The binder covered a patch of a Staphylococcaceae single-stranded DNA-binding protein where a helix lay beside the last strand of the target sequence. The patch offered exposed backbone, hydrophobic side chains and a few lysines. The binder was a 124-residue nanobody, numbered sequentially along its chain rather than by an antibody scheme. All structures and binding outcomes here were computed, not measured.

Target: MLNKIVIVGRLTKDAQIFEKEDRKIATFCVATHRNYKDENGEIVCDYLFCKAFGKLASNIEKYTNQGTLVGITGQMRSRKYDKDGQTHFVTELYVSLIYI

Starting nanobody: QVQLVESGGGSVQAGGSLRLSCAASGSISSFKLLAWFRQAPGKGREGVAVIAEGPIYADAVKGRFTISQDNAKNTLYLQMNSLKPEDTAMYYCAASRNGLVNLYEILEELMDYWGQGTQVTVSS

The predicted pose of the binder on its target:
Amino acid sequence: MLNKIVIVGRLTKDAQIFEKEDRKIATFCVATHRNYKDENGEIVCDYLFCKAFGKLASNIEKYTNQGTLVGITGQMRSRKYDKDGQTHFVTELYVSLIYI
Amino acid sequence: QVQLVESGGGSVQAGGSLRLSCAASGSISSFKLLAWFRQAPGKGREGVAVIAEGPIYADAVKGRFTISQDNAKNTLYLQMNSLKPEDTAMYYCAASRNGLVNLYEILEELMDYWGQGTQVTVSS
Repeated sequence: MLNKIVIVGRLTKDAQIFEKEDRKIATFCVATHRNYKDENGEIVCDYLFCKAFGKLASNIEKYTNQGTLVGITGQMRSRKYDKDGQTHFVTELYVSLIYI
Repeated sequence: QVQLVESGGGSVQAGGSLRLSCAASGSISSFKLLAWFRQAPGKGREGVAVIAEGPIYADAVKGRFTISQDNAKNTLYLQMNSLKPEDTAMYYCAASRNGLVNLYEILEELMDYWGQGTQVTVSS
């Protein structure tokens, strides 16, 4: 089955880095511009949450910061978690390639 | 453990062609980046070409060299046409399982695995 996403945009902040079970994880948000402006003349952005693992996470920490222009290819993946007796679903971009 | 072994180097006159091969012990389709680097005598090692989603070439070889892969043969190639004496160098195959790519410079520090090199000599 095909599951592919391609975006170009800028990091809104430096990536957050943490470790879970000896695996490095980078989470970050990419702002992508739409090709139109709102009624106030401002460019409309989408804010897309991205996740990367392992050495890619380390490289993202090392080579990117707030405002870095990136091209990203990857997959949209969903996961669920339980909170307060309710099941929640979250969809994130899992990074395969990142261009800087 | 991944092993990369280059072959196809040799001597050729200027204007000639060579095709370098790099055989991998593991599946090359599992790598995010596959690349060729070269090192001329007395110089630092420089990036020549990298495949990520598509190929990226150093300016000095653009239009003359073609990087490609054959997943069935588990082999990376570098077709080198219109060779010049300044292309004389030791050529290295490299790979990474991590997919960060610099569009303006093919960076050796982003590579995880390296071959031993194959010599290319281009005479006038």

In the starting model, Gly99, Val101 and Leu103 of the binder's CDR3 formed backbone hydrogen bonds with the target's Ile98 and Ile100, while binder Leu100 lay between that strand and the helix. Each step was compared with the reference, the best design up to that point.

In the first step, N102Y+E109L was expected to weaken binding sharply. In CDR3, Asn102 had rested against target Ile100 and Glu109 had grazed target Tyr63. The variant had no reliable pose, so neither swap could be singled out.

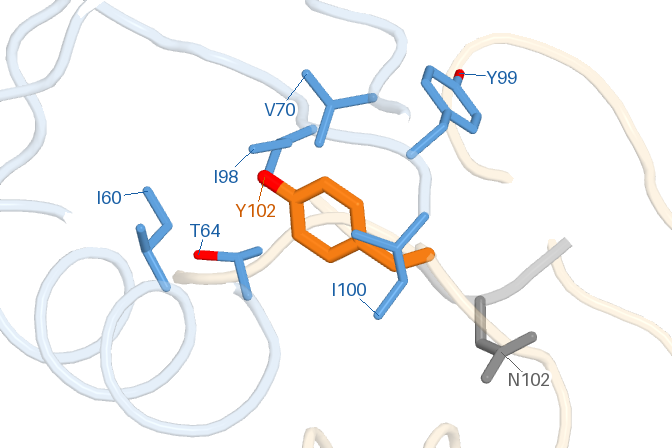
N102Y near target Ile98, Tyr99 and Ile100, with the old side chain in gray, the new in orange and the target in blue. These views use one predicted model apiece and draw its polar contacts as dashes; the text follows the consensus of the predictions, so the two can differ.

Given L33I+L110D, the binder was predicted to bind far worse. Leu33 in CDR1 had brushed target Leu97, and Leu110 in CDR3 had leaned on target Tyr63. No dependable complex emerged; a carboxylate may have been a poor substitute for leucine against that ring.

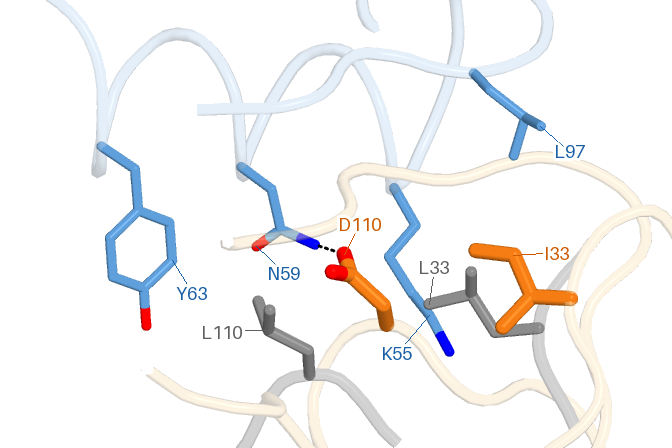
L33I and L110D with target Lys55, Asn59, Tyr63 and Leu97.

The L33Y+E53R variant showed greatly reduced predicted binding. Glu53 in CDR2 had formed a salt bridge with target Lys4 and hydrogen bonds with Thr73 and Tyr99. Reversing its charge, or crowding target Leu97 with a tyrosine, might explain why the model found no clear placement.

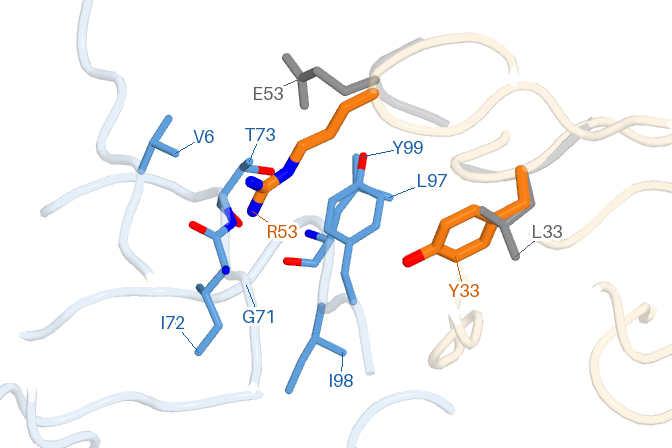
L33Y and E53R with target Thr73, Leu97 and Tyr99.

With N102L+E108P, the modelled interaction was reinforced, and this variant became the reference. Where Asn102 had met only target Ile100, Leu102 also reached Tyr63, and the binder's Leu103 gained packing against Ile100. Leucine plausibly suited this hydrophobic spot. Position 108 made no lasting contact before or after, though proline could have helped by stiffening the loop.

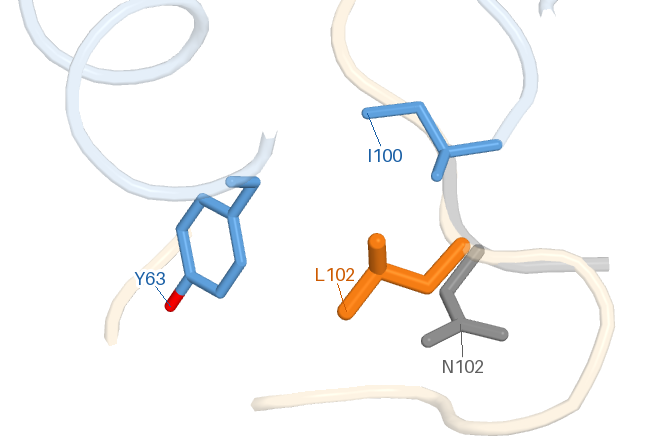
N102L with target Tyr63 and Ile100.

Set against the new reference, G99A+L110F was a much weaker binder in the prediction. Gly99 had paired with the backbone of target Ile98, and Leu110 had touched target Tyr63. Both swaps added bulk, perhaps too much, and the pose became uncertain.

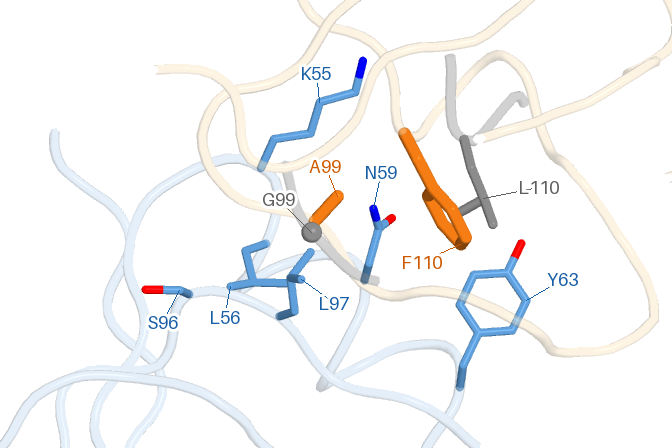
G99A and L110F with target Asn59, Tyr63, Ser96 and Leu97.

E109Y+D112Y was expected to weaken binding severely. It removed two CDR3 acids: Glu109, at the edge of target Tyr63, and Asp112, which had formed a salt bridge with target Lys55. Tyrosine could not supply that charge, a possible reason why no convincing complex formed.

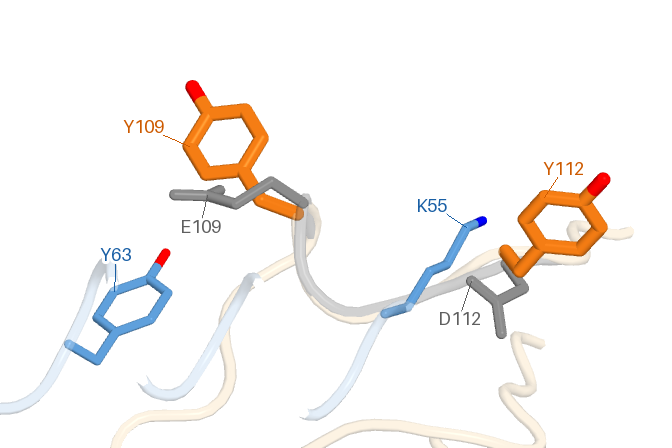
E109Y and D112Y with target Lys55 and Tyr63.

With L102Q+L103V, the nanobody was likely to bind far worse, according to the model. The two leucines had covered target Tyr63, Tyr99 and Ile100. The variant could not be placed reliably, perhaps because polar glutamine and shorter valine covered that surface poorly.

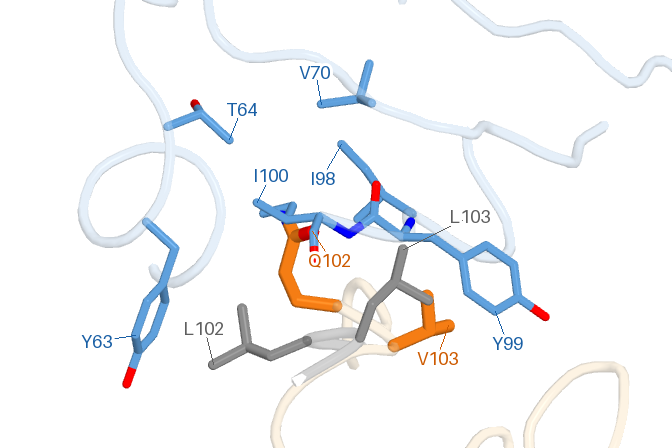
L102Q and L103V with target Tyr63, Tyr99 and Ile100.

The L100W+E109F variant showed a steep drop in computed binding. Leu100 had nestled among target Asn59, Ile60, Tyr63, Ile98 and Ile100, whereas Glu109 had been peripheral. Tryptophan may have been too large for that pocket, though no trustworthy pose was available to show it.

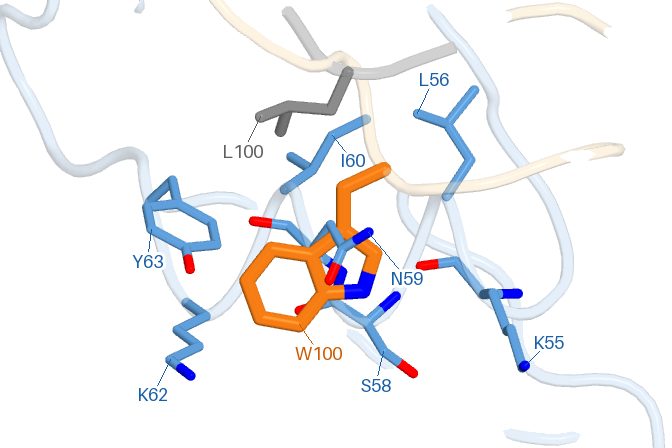
L100W with target Leu56, Asn59, Ile60 and Tyr63.

Owing to G99F+D112Y, the predicted interaction was badly undermined. A large ring replaced the glycine paired with target Ile98, and the acid facing target Lys55 was removed again. Either change could have cost the binder its defined pose.

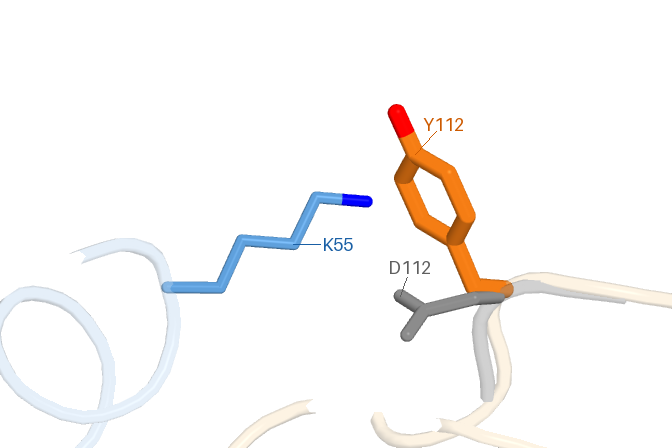
D112Y with target Lys55.

Compared with the reference, N98G+L103K was a weaker predicted binder, although it kept a pose. In CDR3, Asn98 had lain against target Lys55 and Leu56 and hydrogen-bonded to Asn59; glycine only skimmed Leu56. Lys103 kept the backbone bond to target Ile100 but lost leucine's packing on Tyr99 and Ile100. The binder's Lys32, in CDR1, also lost its hydrogen bond to target Ser96.

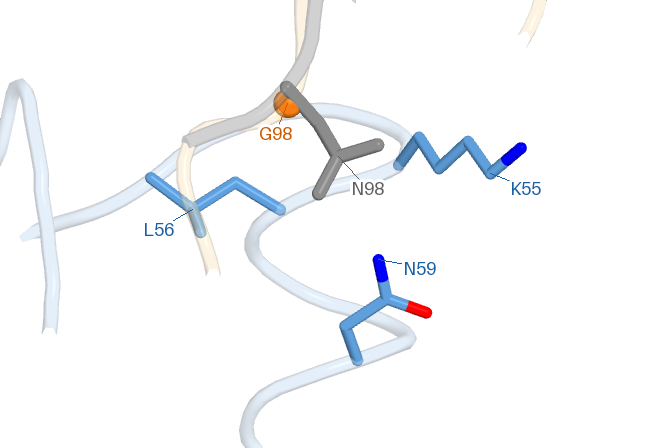
N98G with target Lys55, Leu56 and Asn59.

G99A+L100Y was expected to weaken binding greatly. It enlarged both the residue paired with target Ile98 and the one filling the pocket beside the helix. The model settled on no firm arrangement, which again suggested limited room here.

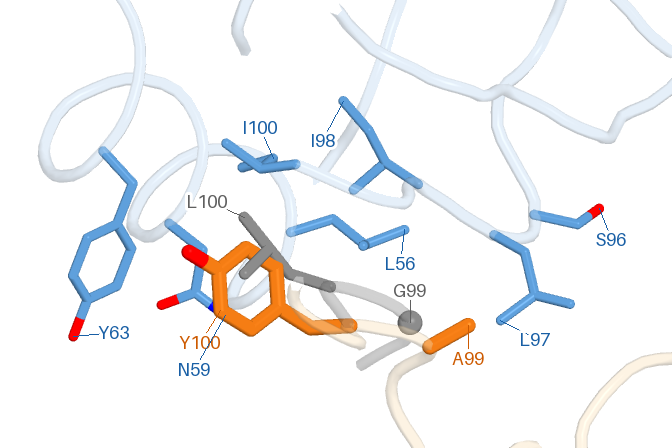
G99A and L100Y with target Asn59, Tyr63, Ile98 and Ile100.

Given G99D+E109D, the binder was predicted to hold the target far less well, with no credible pose. Shortening Glu109, which had only grazed target Tyr63, seemed the milder change. Alanine, phenylalanine and aspartate had now all fared badly at binder position 99, always alongside another swap. Pairing with the target strand may have required glycine's small size or backbone freedom.

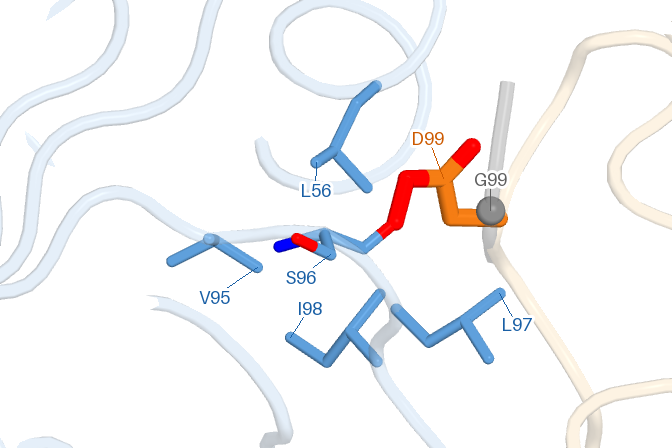
G99D with target Leu56, Ser96, Leu97 and Ile98.

The L102N+L103R variant showed much poorer modelled binding and no dependable placement. Both leucines over target Tyr63, Tyr99 and Ile100 became polar. Asparagine at 102 had supported a pose in the starting design, so suspicion fell more on Arg103, or on losing both leucines together.

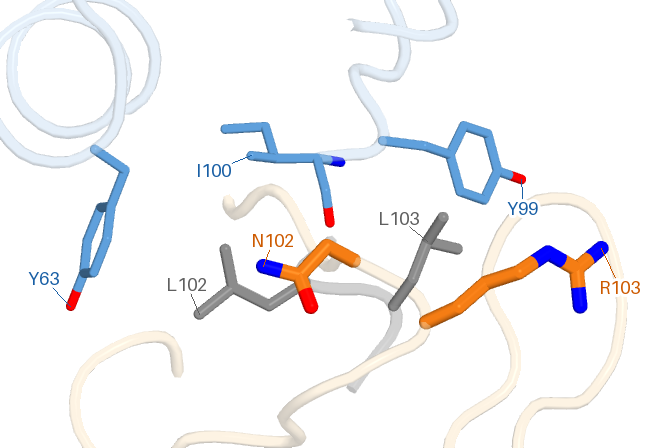
L102N and L103R with target Tyr63, Tyr99 and Ile100.

Through Y104N+E105R, the computed interaction was reinforced, and both CDR3 swaps were carried into the reference. Neither old residue had made a persistent contact; Asn104 still made none, and Arg105 only brushed target Tyr63. These contacts did not explain the gain.

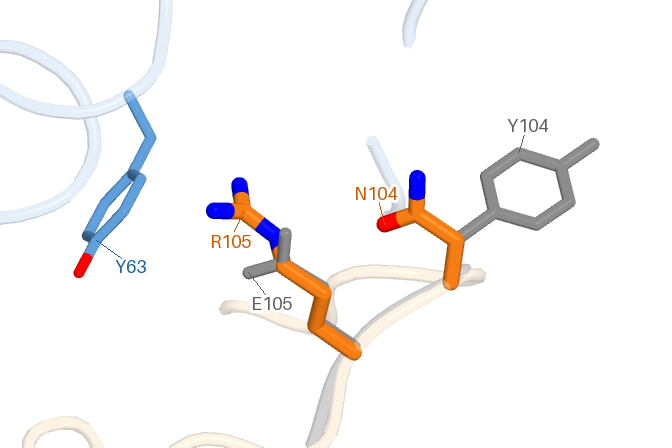
Y104N and E105R with target Tyr63.

Against this reference, E53V+L103W was a far weaker predicted binder. Val53 gave up glutamate's salt bridge with target Lys4 and made only glancing contact with Leu97 and Tyr99. Trp103 kept the backbone bond to target Ile100 but, despite its size, lost the packing on Tyr99 and Ile100. Position 103 therefore seemed to need leucine's shape as well as its hydrophobicity.

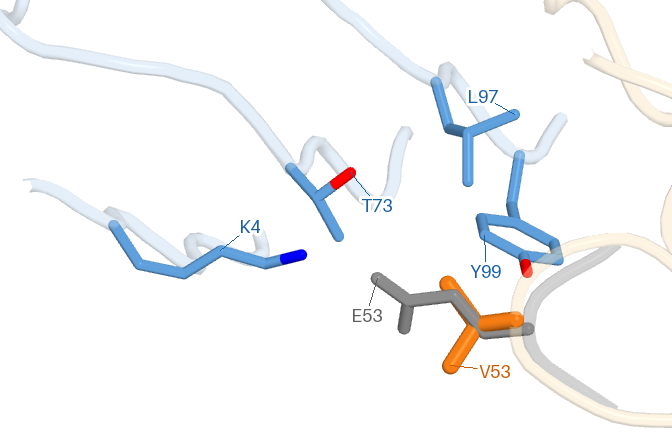
E53V with target Lys4, Thr73, Leu97 and Tyr99.

L33I+L100V was expected to leave binding about as it was, and the reference stayed. Ile33 grazed target Leu97 as leucine had. Val100 still met target Asn59 and Ile98 but fell short of Ile60, Tyr63 and Ile100. New packing by binder Glu53 on target Thr73, and by binder Ile56 on target Tyr99, may have compensated. The tolerance of L33I here also pointed to L110D as the likelier cause of the loss in the second step.

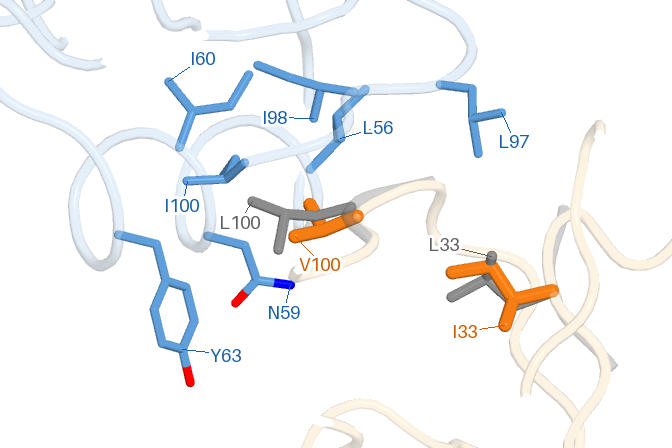
L33I and L100V with target Asn59, Ile60, Tyr63, Leu97 and Ile98.

With E53D+N98R, the nanobody was predicted to bind better, and the pair entered the reference. The shorter Asp53 left target Lys4 and Leu97 to pack against Tyr99 and hydrogen-bond with it, including through backbone. Arg98 traded asparagine's helix contacts for packing on target Ser96, despite the like charge of nearby Arg77. Binder Lys32 exchanged its hydrogen bond to Ser96 for packing on Ser96 and Leu97, and binder Leu33 settled onto Leu97 as Ala52 left it. A closer fit along the strand may have outweighed the lost salt bridge, though neither swap was tested alone.

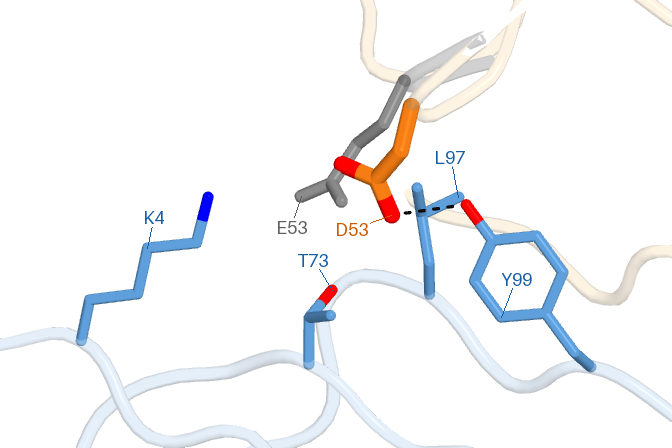
E53D with target Lys4, Thr73, Leu97 and Tyr99.

The L100V+E109Y variant showed reduced predicted binding and was set aside. In this reference, Glu109 had formed a salt bridge with target Lys62 and both packed against and hydrogen-bonded to Tyr63. Tyr109 kept only the backbone bond to target Lys55, while Val100 lost touch with target Ile60 and Tyr63. Since valine had been tolerated earlier, losing the glutamate probably mattered more, although the background had changed.

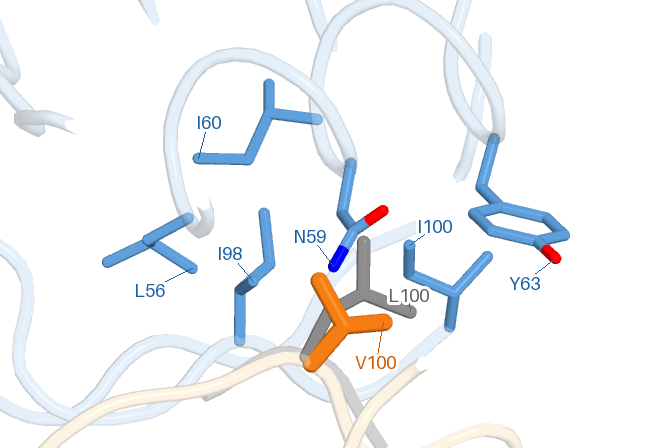
L100V with target Asn59, Ile60, Tyr63, Ile98 and Ile100.

The best design overall carried E53D+N98R+N102L+Y104N+E105R+E108P. It was predicted to bind far better than the start, with a confidently modelled interface.

Final nanobody: QVQLVESGGGSVQAGGSLRLSCAASGSISSFKLLAWFRQAPGKGREGVAVIADGPIYADAVKGRFTISQDNAKNTLYLQMNSLKPEDTAMYYCAASRRGLVLLNRILPELMDYWGQGTQVTVSS

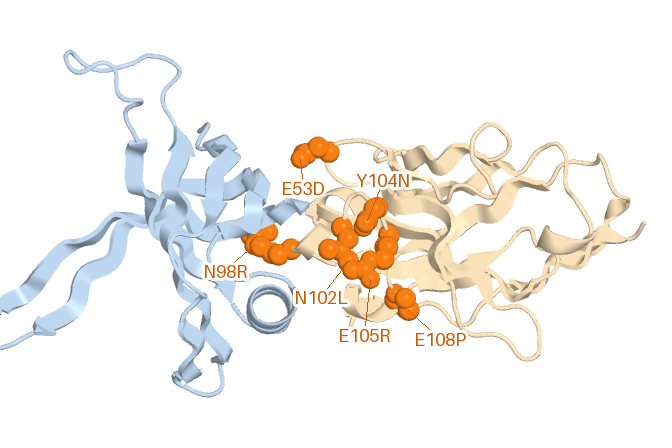
The final complex, with the target in pale blue, the binder in pale orange and the changed side chains as orange spheres.

The predictions favored a binder whose CDR3 paired with the backbone of target Ser96, Ile98 and Ile100 through Gly99, Val101 and Leu103. They favored medium-sized aliphatic side chains around that pairing: Leu100 in the pocket beside the helix, Leu102 and Leu103 over target Ile100, and Leu107 and Leu110 against target Tyr63. At the margins, the preferred design had Asp53 bonding with target Tyr99, Glu109 engaging target Lys62 and Tyr63, and Lys32, Leu33 and Arg98 resting along target Ser96 and Leu97.

Because swaps always came in pairs, the warnings remained inferences. The predictions argued against anything larger than glycine at binder position 99, aromatic rings at 100, 102, 103 or 110, charge at 103 or 110, and removal of the acids at 53, 109 or 112.